# A helical minibinder against a LAGLIDADG homing endonuclease domain

The surface this binder covers has two parts: a face of beta strands with exposed hydrophobic side chains, and neighbouring loops rich in positive charge. It belongs to a LAGLIDADG homing endonuclease domain-containing protein from Candidatus Sungbacteria.

Target sequence: MKGALANRQKKEAAIASYKEAGQREISALSFREVLLTGVALYWAEGSRKSKFAFTNSEPAMVAFMAYWLEHIFGIKKEEFMPRIFINAIHEPRIRKVVRFWSDFLGVSVRQFGKPVLLKGRPKKIYENHEHYYGVLALGVRRSGNLKYRVLGLIDALKSAEKISPA

Starting binder, 85 residues: MSSSKESLKIILELIKEFEDEFKEEAKEKAKEEGKDQEEYADAIETLGIMADANSDLFEAALEYLKDISPEFLEILEKILEKYLS

Predicted complex (target, then binder):
Amino acid sequence: MKGALANRQKKEAAIASYKEAGQREISALSFREVLLTGVALYWAEGSRKSKFAFTNSEPAMVAFMAYWLEHIFGIKKEEFMPRIFINAIHEPRIRKVVRFWSDFLGVSVRQFGKPVLLKGRPKKIYENHEHYYGVLALGVRRSGNLKYRVLGLIDALKSAEKISPA
Amino acid sequence: MSSSKESLKIILELIKEFEDEFKEEAKEKAKEEGKDQEEYADAIETLGIMADANSDLFEAALEYLKDISPEFLEILEKILEKYLS
């Protein structure tokens, strides 16, 4: 009993210490650092074949990618086309969910596509939680050339890294 | 059974590649049947986003397809037939 508590306290202290160290290592990001971070995130979570869209449930990550679009590519907030995907059990809360993302991103509710209510069981317990706001797909109006630019940057990153010479 | 689920997966893959063509076919069929063209087009766009996002949303798109109206599914299957022939 006491040993388990002491181990948990040591773990929590270590986590806090590394969080502080990380903040010291990363302060303000340069233009190039923002560019490369957003390219890497789109490589991981962005649409490749269909229209430009970055899709994620973490609001901070979506907000970073909105910032990336605005400051690297000059996309205006009025050009965003967000769409929410959320389990149908949240239908009574759907207006709250839309307002959350609208306020968080600073994007008018009028720009949001119709929310998609997903049928079936929630795959994870937190998807039932009252503070769960679903998955957001951050799209951009008339985004064909934007997608080609971003895919070109991903390809350049692959070559510049020379990760896979074999 | 394999054709049903595998057919839906093929439809999703084709929507990712040919979204504009699927939207136009779906809009034409909706017009012929007196249905909402933009609702059908929006459904195609939604499926494309889900299928190209990640594995969780791809699986959700399969569920979305299973529950879509029979009329809309018939359209998608006819389009699939054209691409497989």

The target's strands present T55, R83, F85, V116, L118 and A137. One loop runs from S47 through K51, and another carries K119 and K123. Helices 3 and 4 of the binder lie over the strands, while helices 1 and 2 approach the first loop.

All structures and changes in binding described here come from computation, not experiment. Each trial is built on the best design so far, called the reference, and compared with it. Substitutions always refer to the binder.

## The S47–K51 loop and the strands beside it

Trial 1 makes D52P in helix 3, and the resulting binder is a weaker predicted hit than the reference. D52 nestles against target S47, K49 and S50, hydrogen bonding to the backbone of R48, K49 and S50 and to the S50 side chain. The variant cannot be placed with confidence. Proline lacks the carboxylate for these bonds and also disturbs helices, either of which could explain the loss.

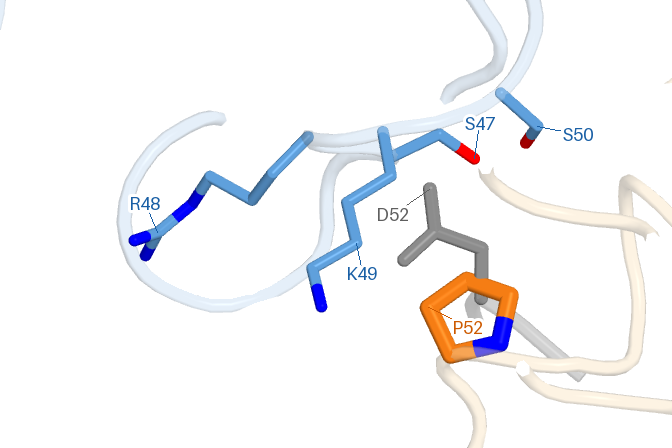
D52P laid onto the reference pose near target S47, R48, K49 and S50, with the old side chain gray, the new one orange and target residues blue. Here and below, any dashes link polar atoms that lie close in one sampled model; some don't hold up in repeat predictions, and the text doesn't count them.

In trial 2, the T46I variant, also in helix 3, is predicted to perform better than the reference. Threonine hydrogen bonds to target R83 and rests on F85 and V116; isoleucine packs against all three. Keeping the branched shape while adding hydrocarbon apparently outweighs losing both that hydrogen bond and the salt bridge from binder E45 to target K51. T46I is carried forward.

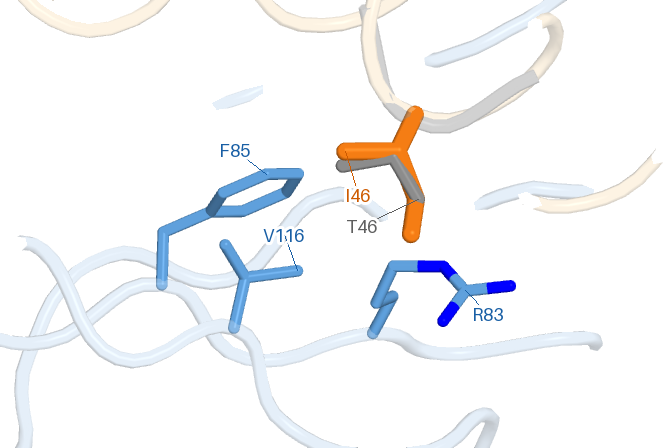
T46I beside target R83, F85 and V116.

Trial 3 combines E17Q in helix 1, D42V in helix 3 and D67P in helix 4, and the variant is expected to bind far less tightly than the reference. No reliable pose emerges. E17 and D42 had formed salt bridges with target K49 and R83, and D67 had rested against K119. Removing acids from a basic surface and putting proline in a helix are both plausible causes.

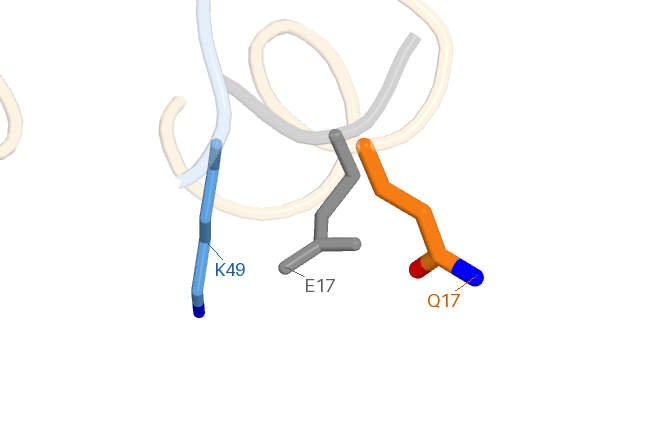
E17Q laid onto the reference pose beside target K49.

## The lysine rim

Trial 4 sets K16V, in helix 1, against the reference, and its computed binding is inferior. Valine still packs on target K49 and removes a close approach of like charges, while binder D56 gains a backbone hydrogen bond with target K123. These contacts do not explain the decline, though valine's poor fit to helices may contribute.

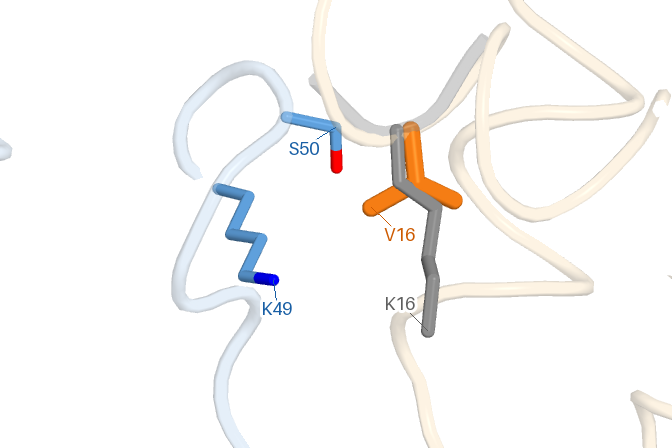
K16V beside target K49 and S50.

Trial 5 introduces E17D, D20E and D56S, in helices 1, 2 and 4, giving a weaker predicted hit. Position 17 keeps its salt bridge with target K49, position 20 gives up a marginal touch on K51, and serine 56 loses the salt bridge with K123. That last loss is a likely contributor, even though binder E45 pairs with target K51 again.

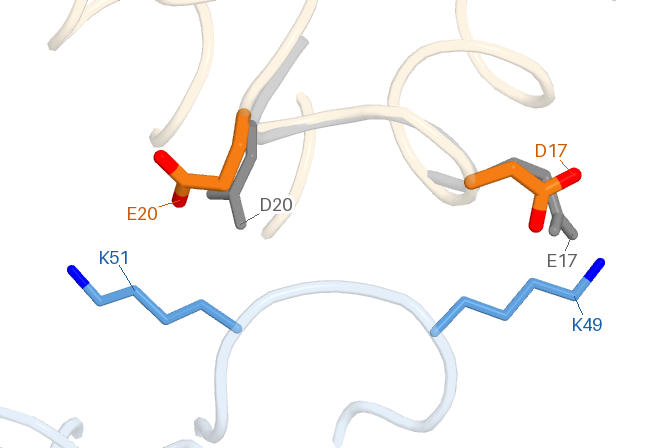
E17D and D20E near target K49 and K51.

## The hydrophobic patch around F85

In trial 6, the variant with I46L in helix 3 and A60D and D67E in helix 4 performs far worse than the reference in the prediction. Its placement is uncertain. Leucine reshapes the side chain that lay on target R83, F85 and V116, aspartate puts a charge where alanine met L118, and glutamate lengthens the contact with K119. Burying a charge is usually costly, but these effects cannot be separated.

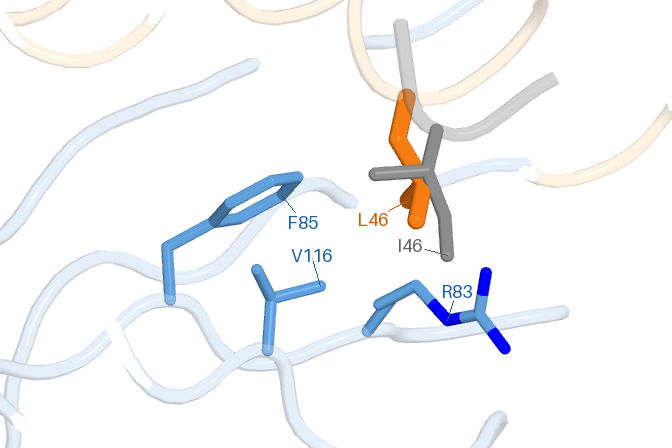
I46L with target R83, F85 and V116.

Trial 7 brings together K5S and I10A in helix 1 and L57M in helix 4, and the variant is expected to bind more tightly than the reference. Positions 5 and 10 make no lasting target contact. L57 only grazes target T55, L118 and V135, whereas methionine packs on F85, as suits a flexible hydrophobic chain beside an aromatic ring. Binder K16 gains a backbone-to-backbone hydrogen bond with target S50, and binder E45 a salt bridge with R83, while A60 loses its packing on L118. Methionine is a plausible source of the gain but is not tested alone. All three substitutions enter the reference.

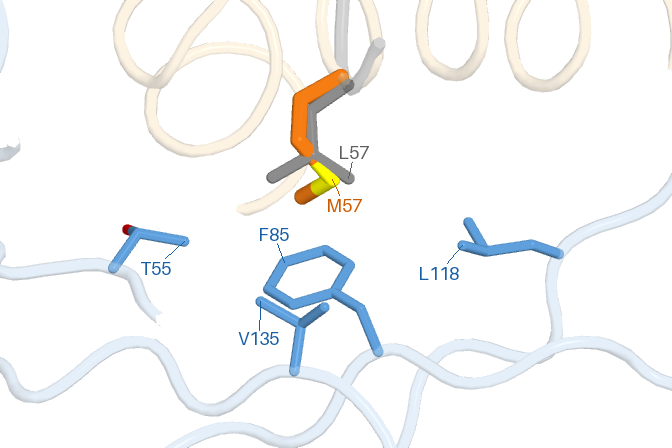
L57M among target T55, F85, L118 and V135.

Trial 8 tests I49L and M50R in helix 3 with Y64L in helix 4, and modelled binding is far inferior. I49 and M50 had covered target F85, and Y64 had covered V116; now no dependable pose is found. Charged arginine seems an awkward replacement in this nonpolar cluster, although either leucine could also fit poorly.

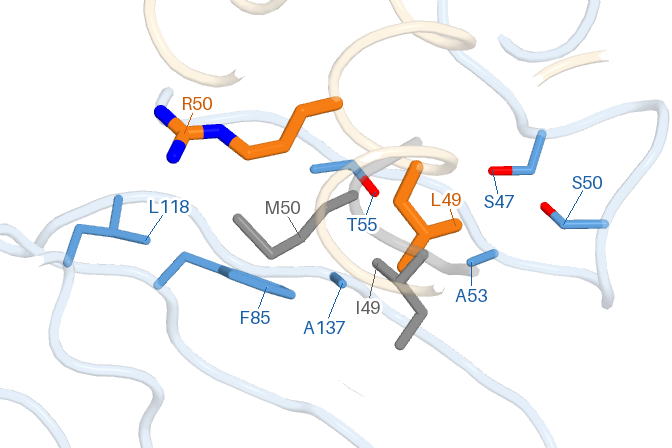
I49L and M50R among target S47, S50, A53, T55, F85, L118 and A137.

Trial 9 makes Y64H alone, producing a weaker predicted hit than the reference. Tyrosine packs on target V116, but the smaller, more polar histidine hardly reaches it. Binder E45 also loses its salt bridge with R83. The result suggests that a large aromatic ring covers this valine better.

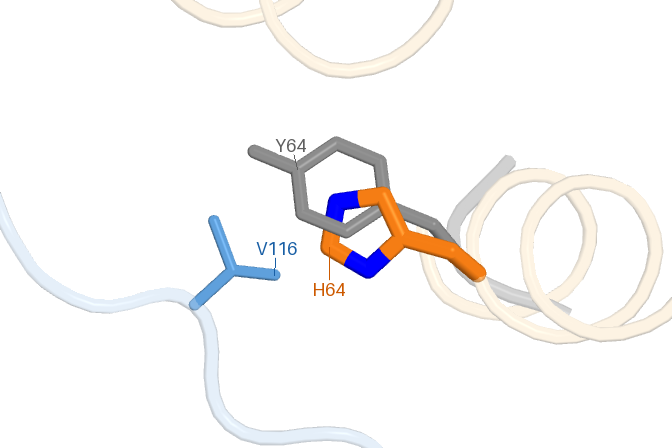
Y64H beside target V116.

In trial 10, the M50A variant is computed to perform worse than the reference. Alanine only brushes target F85, where methionine packed. Binder I49, D52 and M57 gain contacts with target A137, S47 and L118 respectively, but K16 loses its backbone bond with S50 and E19 its packing on K51. Position 50 appears to need enough hydrophobic reach to cover the ring.

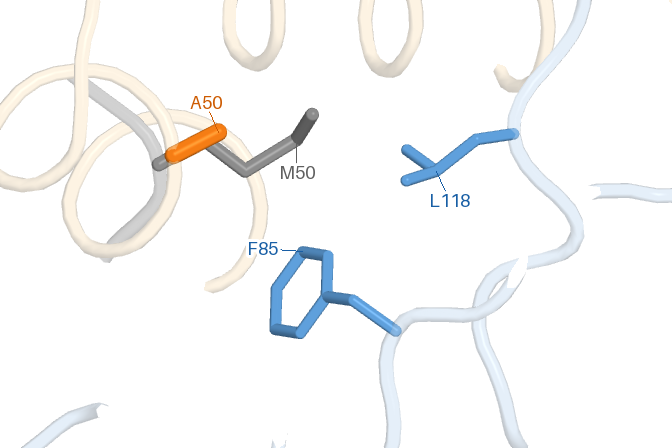
M50A near target F85 and L118.

Trial 11 combines K16I, I46L and D67F, and the variant is expected to bind far less tightly. It has no trustworthy pose. In the reference, K16 contacts target K49 and S50, I46 sits on the strands, and D67 forms a salt bridge with K119 that phenylalanine cannot make. I46L recurs from trial 6, which makes it suspect without isolating it.

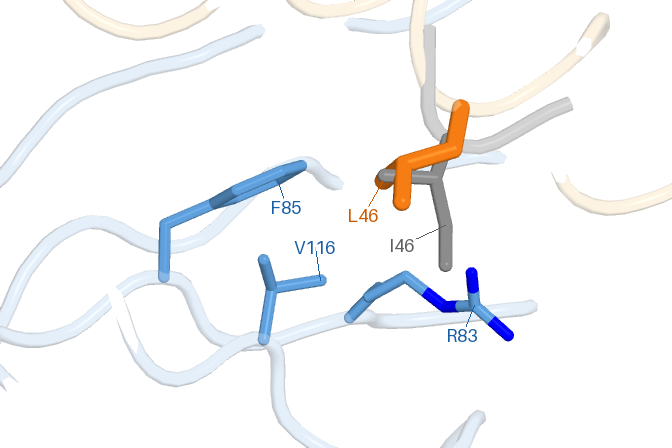
I46L against target R83, F85 and V116.

## Helices 2 and 3 near K51 and R83

Trial 12 sets K23E in helix 2, with E45N and G48A in helix 3, against the reference, and predicted binding is superior. K23 had placed a positive charge near target K51; glutamate turns that repulsion into a salt bridge. N45 gives up the salt bridge with R83 and only skims it and K51. A48, like the glycine before it, scarcely meets S50, though alanine may steady the helix. Binder E19 gains a hydrogen bond to the backbone of target K51, and I49 gains packing on A137. The charge reversal is an attractive explanation, but the credit belongs to the set, which is carried forward.

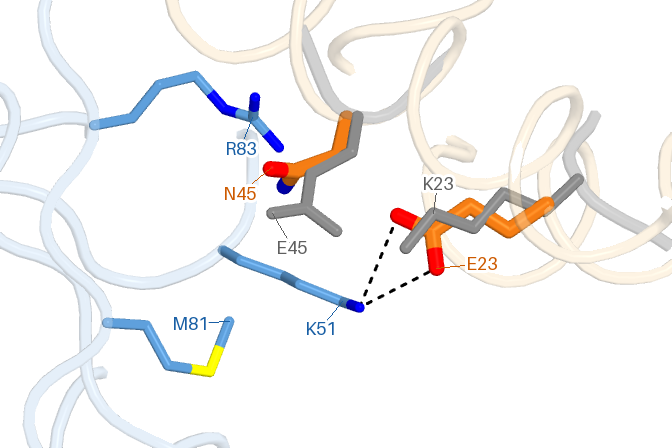
E45N and K23E near target K51, M81 and R83.

Trial 13 introduces E19F in helix 2 with I46T and A48L in helix 3, giving a far weaker predicted hit. The binder's position becomes uncertain. Phenylalanine cannot reproduce E19's hydrogen bond to target K51, leucine may crowd S50, and threonine reverses the gain in hydrocarbon against R83 and V116. Since the starting design accommodates T46, the other substitutions probably contribute.

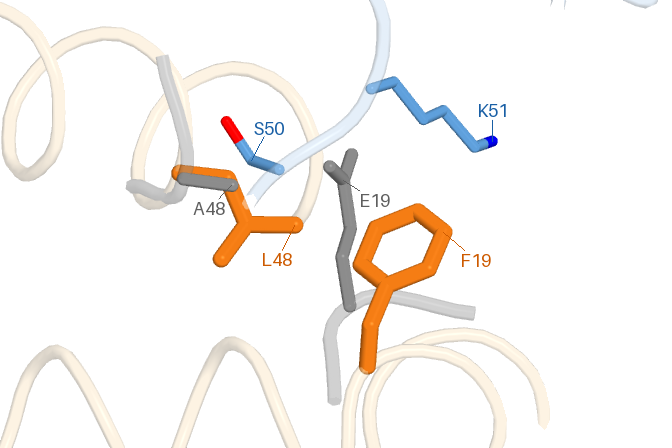
E19F and A48L laid onto the reference pose near target S50 and K51.

In trial 14, the variant with E19K, I46F and A53K is predicted to perform far worse, again without a credible pose. Lysine 19 brings a like charge toward target K51, phenylalanine enlarges the side chain on R83 and V116, and lysine 53 replaces a small helix 3 residue packed on T55. Repulsion and crowding could both be involved.

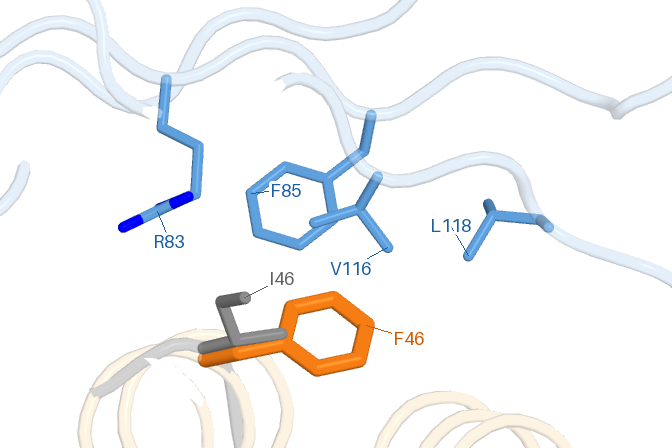
I46F laid onto the reference pose among target R83, F85, V116 and L118.

Trial 15 makes I46Y alone, and the variant is expected to bind far less tightly than the reference. Isoleucine's packing on target R83 and V116 gives way to no well-defined pose. This single substitution suggests that the space accepts a compact branched side chain but not a large ring.

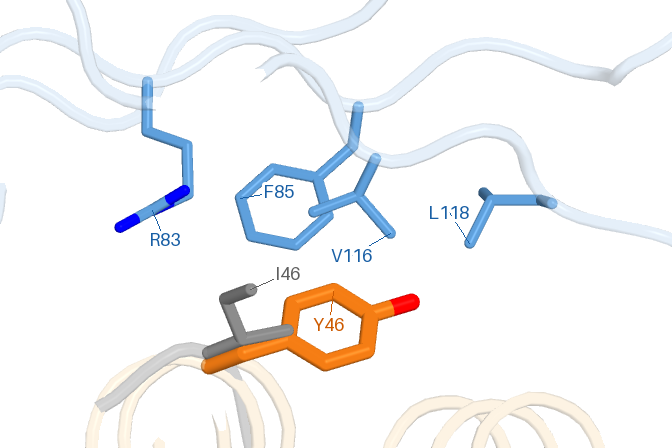
I46Y laid onto the reference pose among target R83, F85, V116 and L118.

Trial 16 tests D20Y, D42I and D52S, and computed binding is far inferior. The binder shifts on the target. Y20 merely brushes target K49 where aspartate paired with K51, I42 loses the salt bridge with R83, and S52 keeps none of aspartate's bonds to the loop. Together, these acids seem to hold the binder in register.

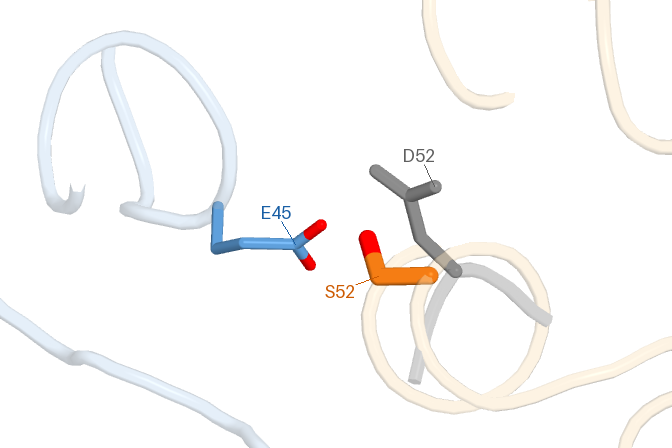
D52S near the target's E45, with the old binder laid onto the new pose.

## Helix 1 and the periphery

Trial 17 combines S7T in helix 1, F18H in the following loop and A61G in helix 4, giving a stronger predicted hit than the reference. None of these positions contacts the target steadily, before or after. Binder E17 gains packing on target K49, perhaps through a small adjustment of the fold, but the contacts otherwise leave the gain unexplained. All three substitutions are kept.

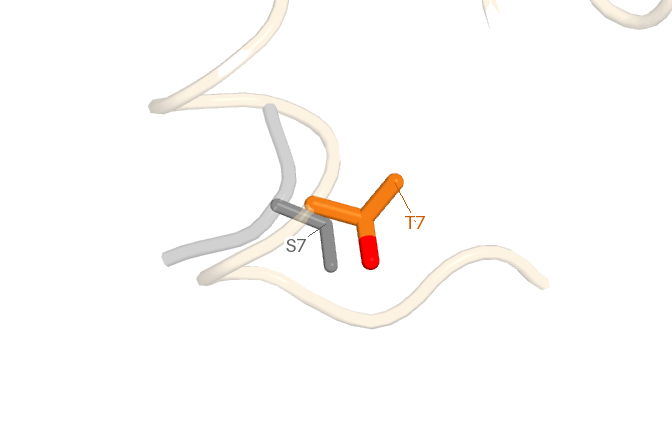
S7T, with no target residue close enough to be drawn.

In trial 18, the variant with A10I and K16R in helix 1 and Y83A in helix 5 is predicted to perform on par with the reference, which stays unchanged. Binder positions 10 and 83 have no lasting target contact. Arginine preserves lysine's packing on target K49, but brings a like charge close to it and lacks the backbone bond with S50.

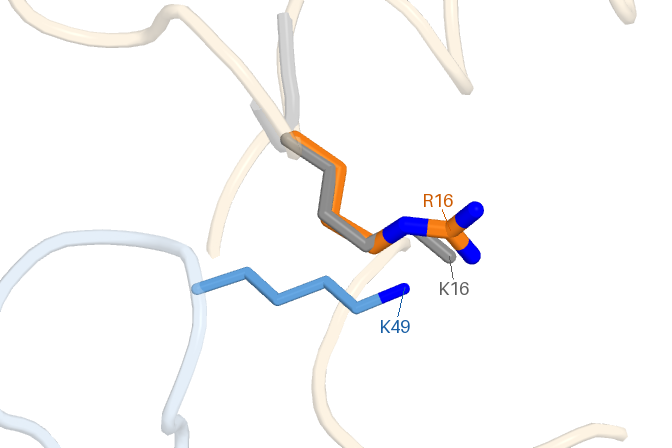
K16R beside target K49.

## The interface as a whole

The best design is that of trial 17, carrying K5S, S7T, I10A, F18H, K23E, E45N, T46I, G48A, L57M and A61G. It is predicted to bind far better than the starting design, and its interface is modelled with confidence.

Final sequence: MSSSSETLKAILELIKEHEDEFEEEAKEKAKEEGKDQEEYADAINILAIMADANSDMFEAGLEYLKDISPEFLEILEKILEKYLS

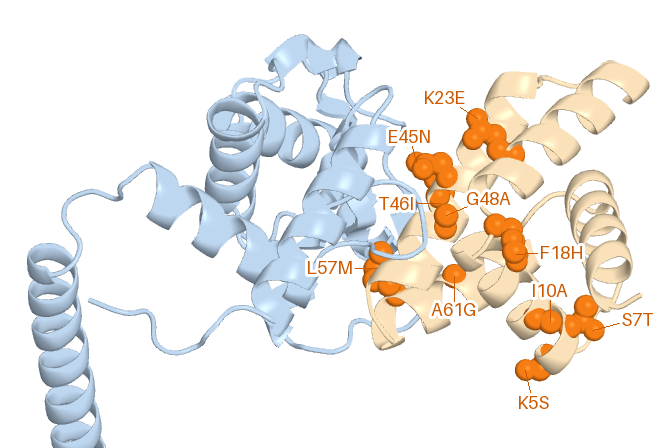
The whole final complex, with the target pale blue, the binder pale orange and side chains that differ from the start as orange spheres.

The predictions favor a closely fitted hydrophobic centre over the target's strands. Binder position 46 suits isoleucine against target R83 and V116. I49, M50 and M57 cover F85, Y64 covers V116, and the small A53 and A60 meet T55 and L118. Single substitutions support I46, M50 and Y64 most directly.

Around that centre, the predictions favor acids. Binder D52 grips the backbone of the S47–K51 loop, E17 pairs with target K49, and E19, D20 and E23 surround K51. D42, D56 and D67 pair with R83, K123 and K119, although the evidence for the acids other than D52 comes from combined substitutions. Position 16 is an exception to the charge pattern, favoring lysine over valine despite lying beside target K49.

The changes to avoid, on these predictions, are a large ring at position 46, smaller side chains at 50 or 64, and proline at 52. More tentatively, the predictions also disfavor charges within the hydrophobic patch, positive residues facing K51, and the removal of several anchoring acids at once.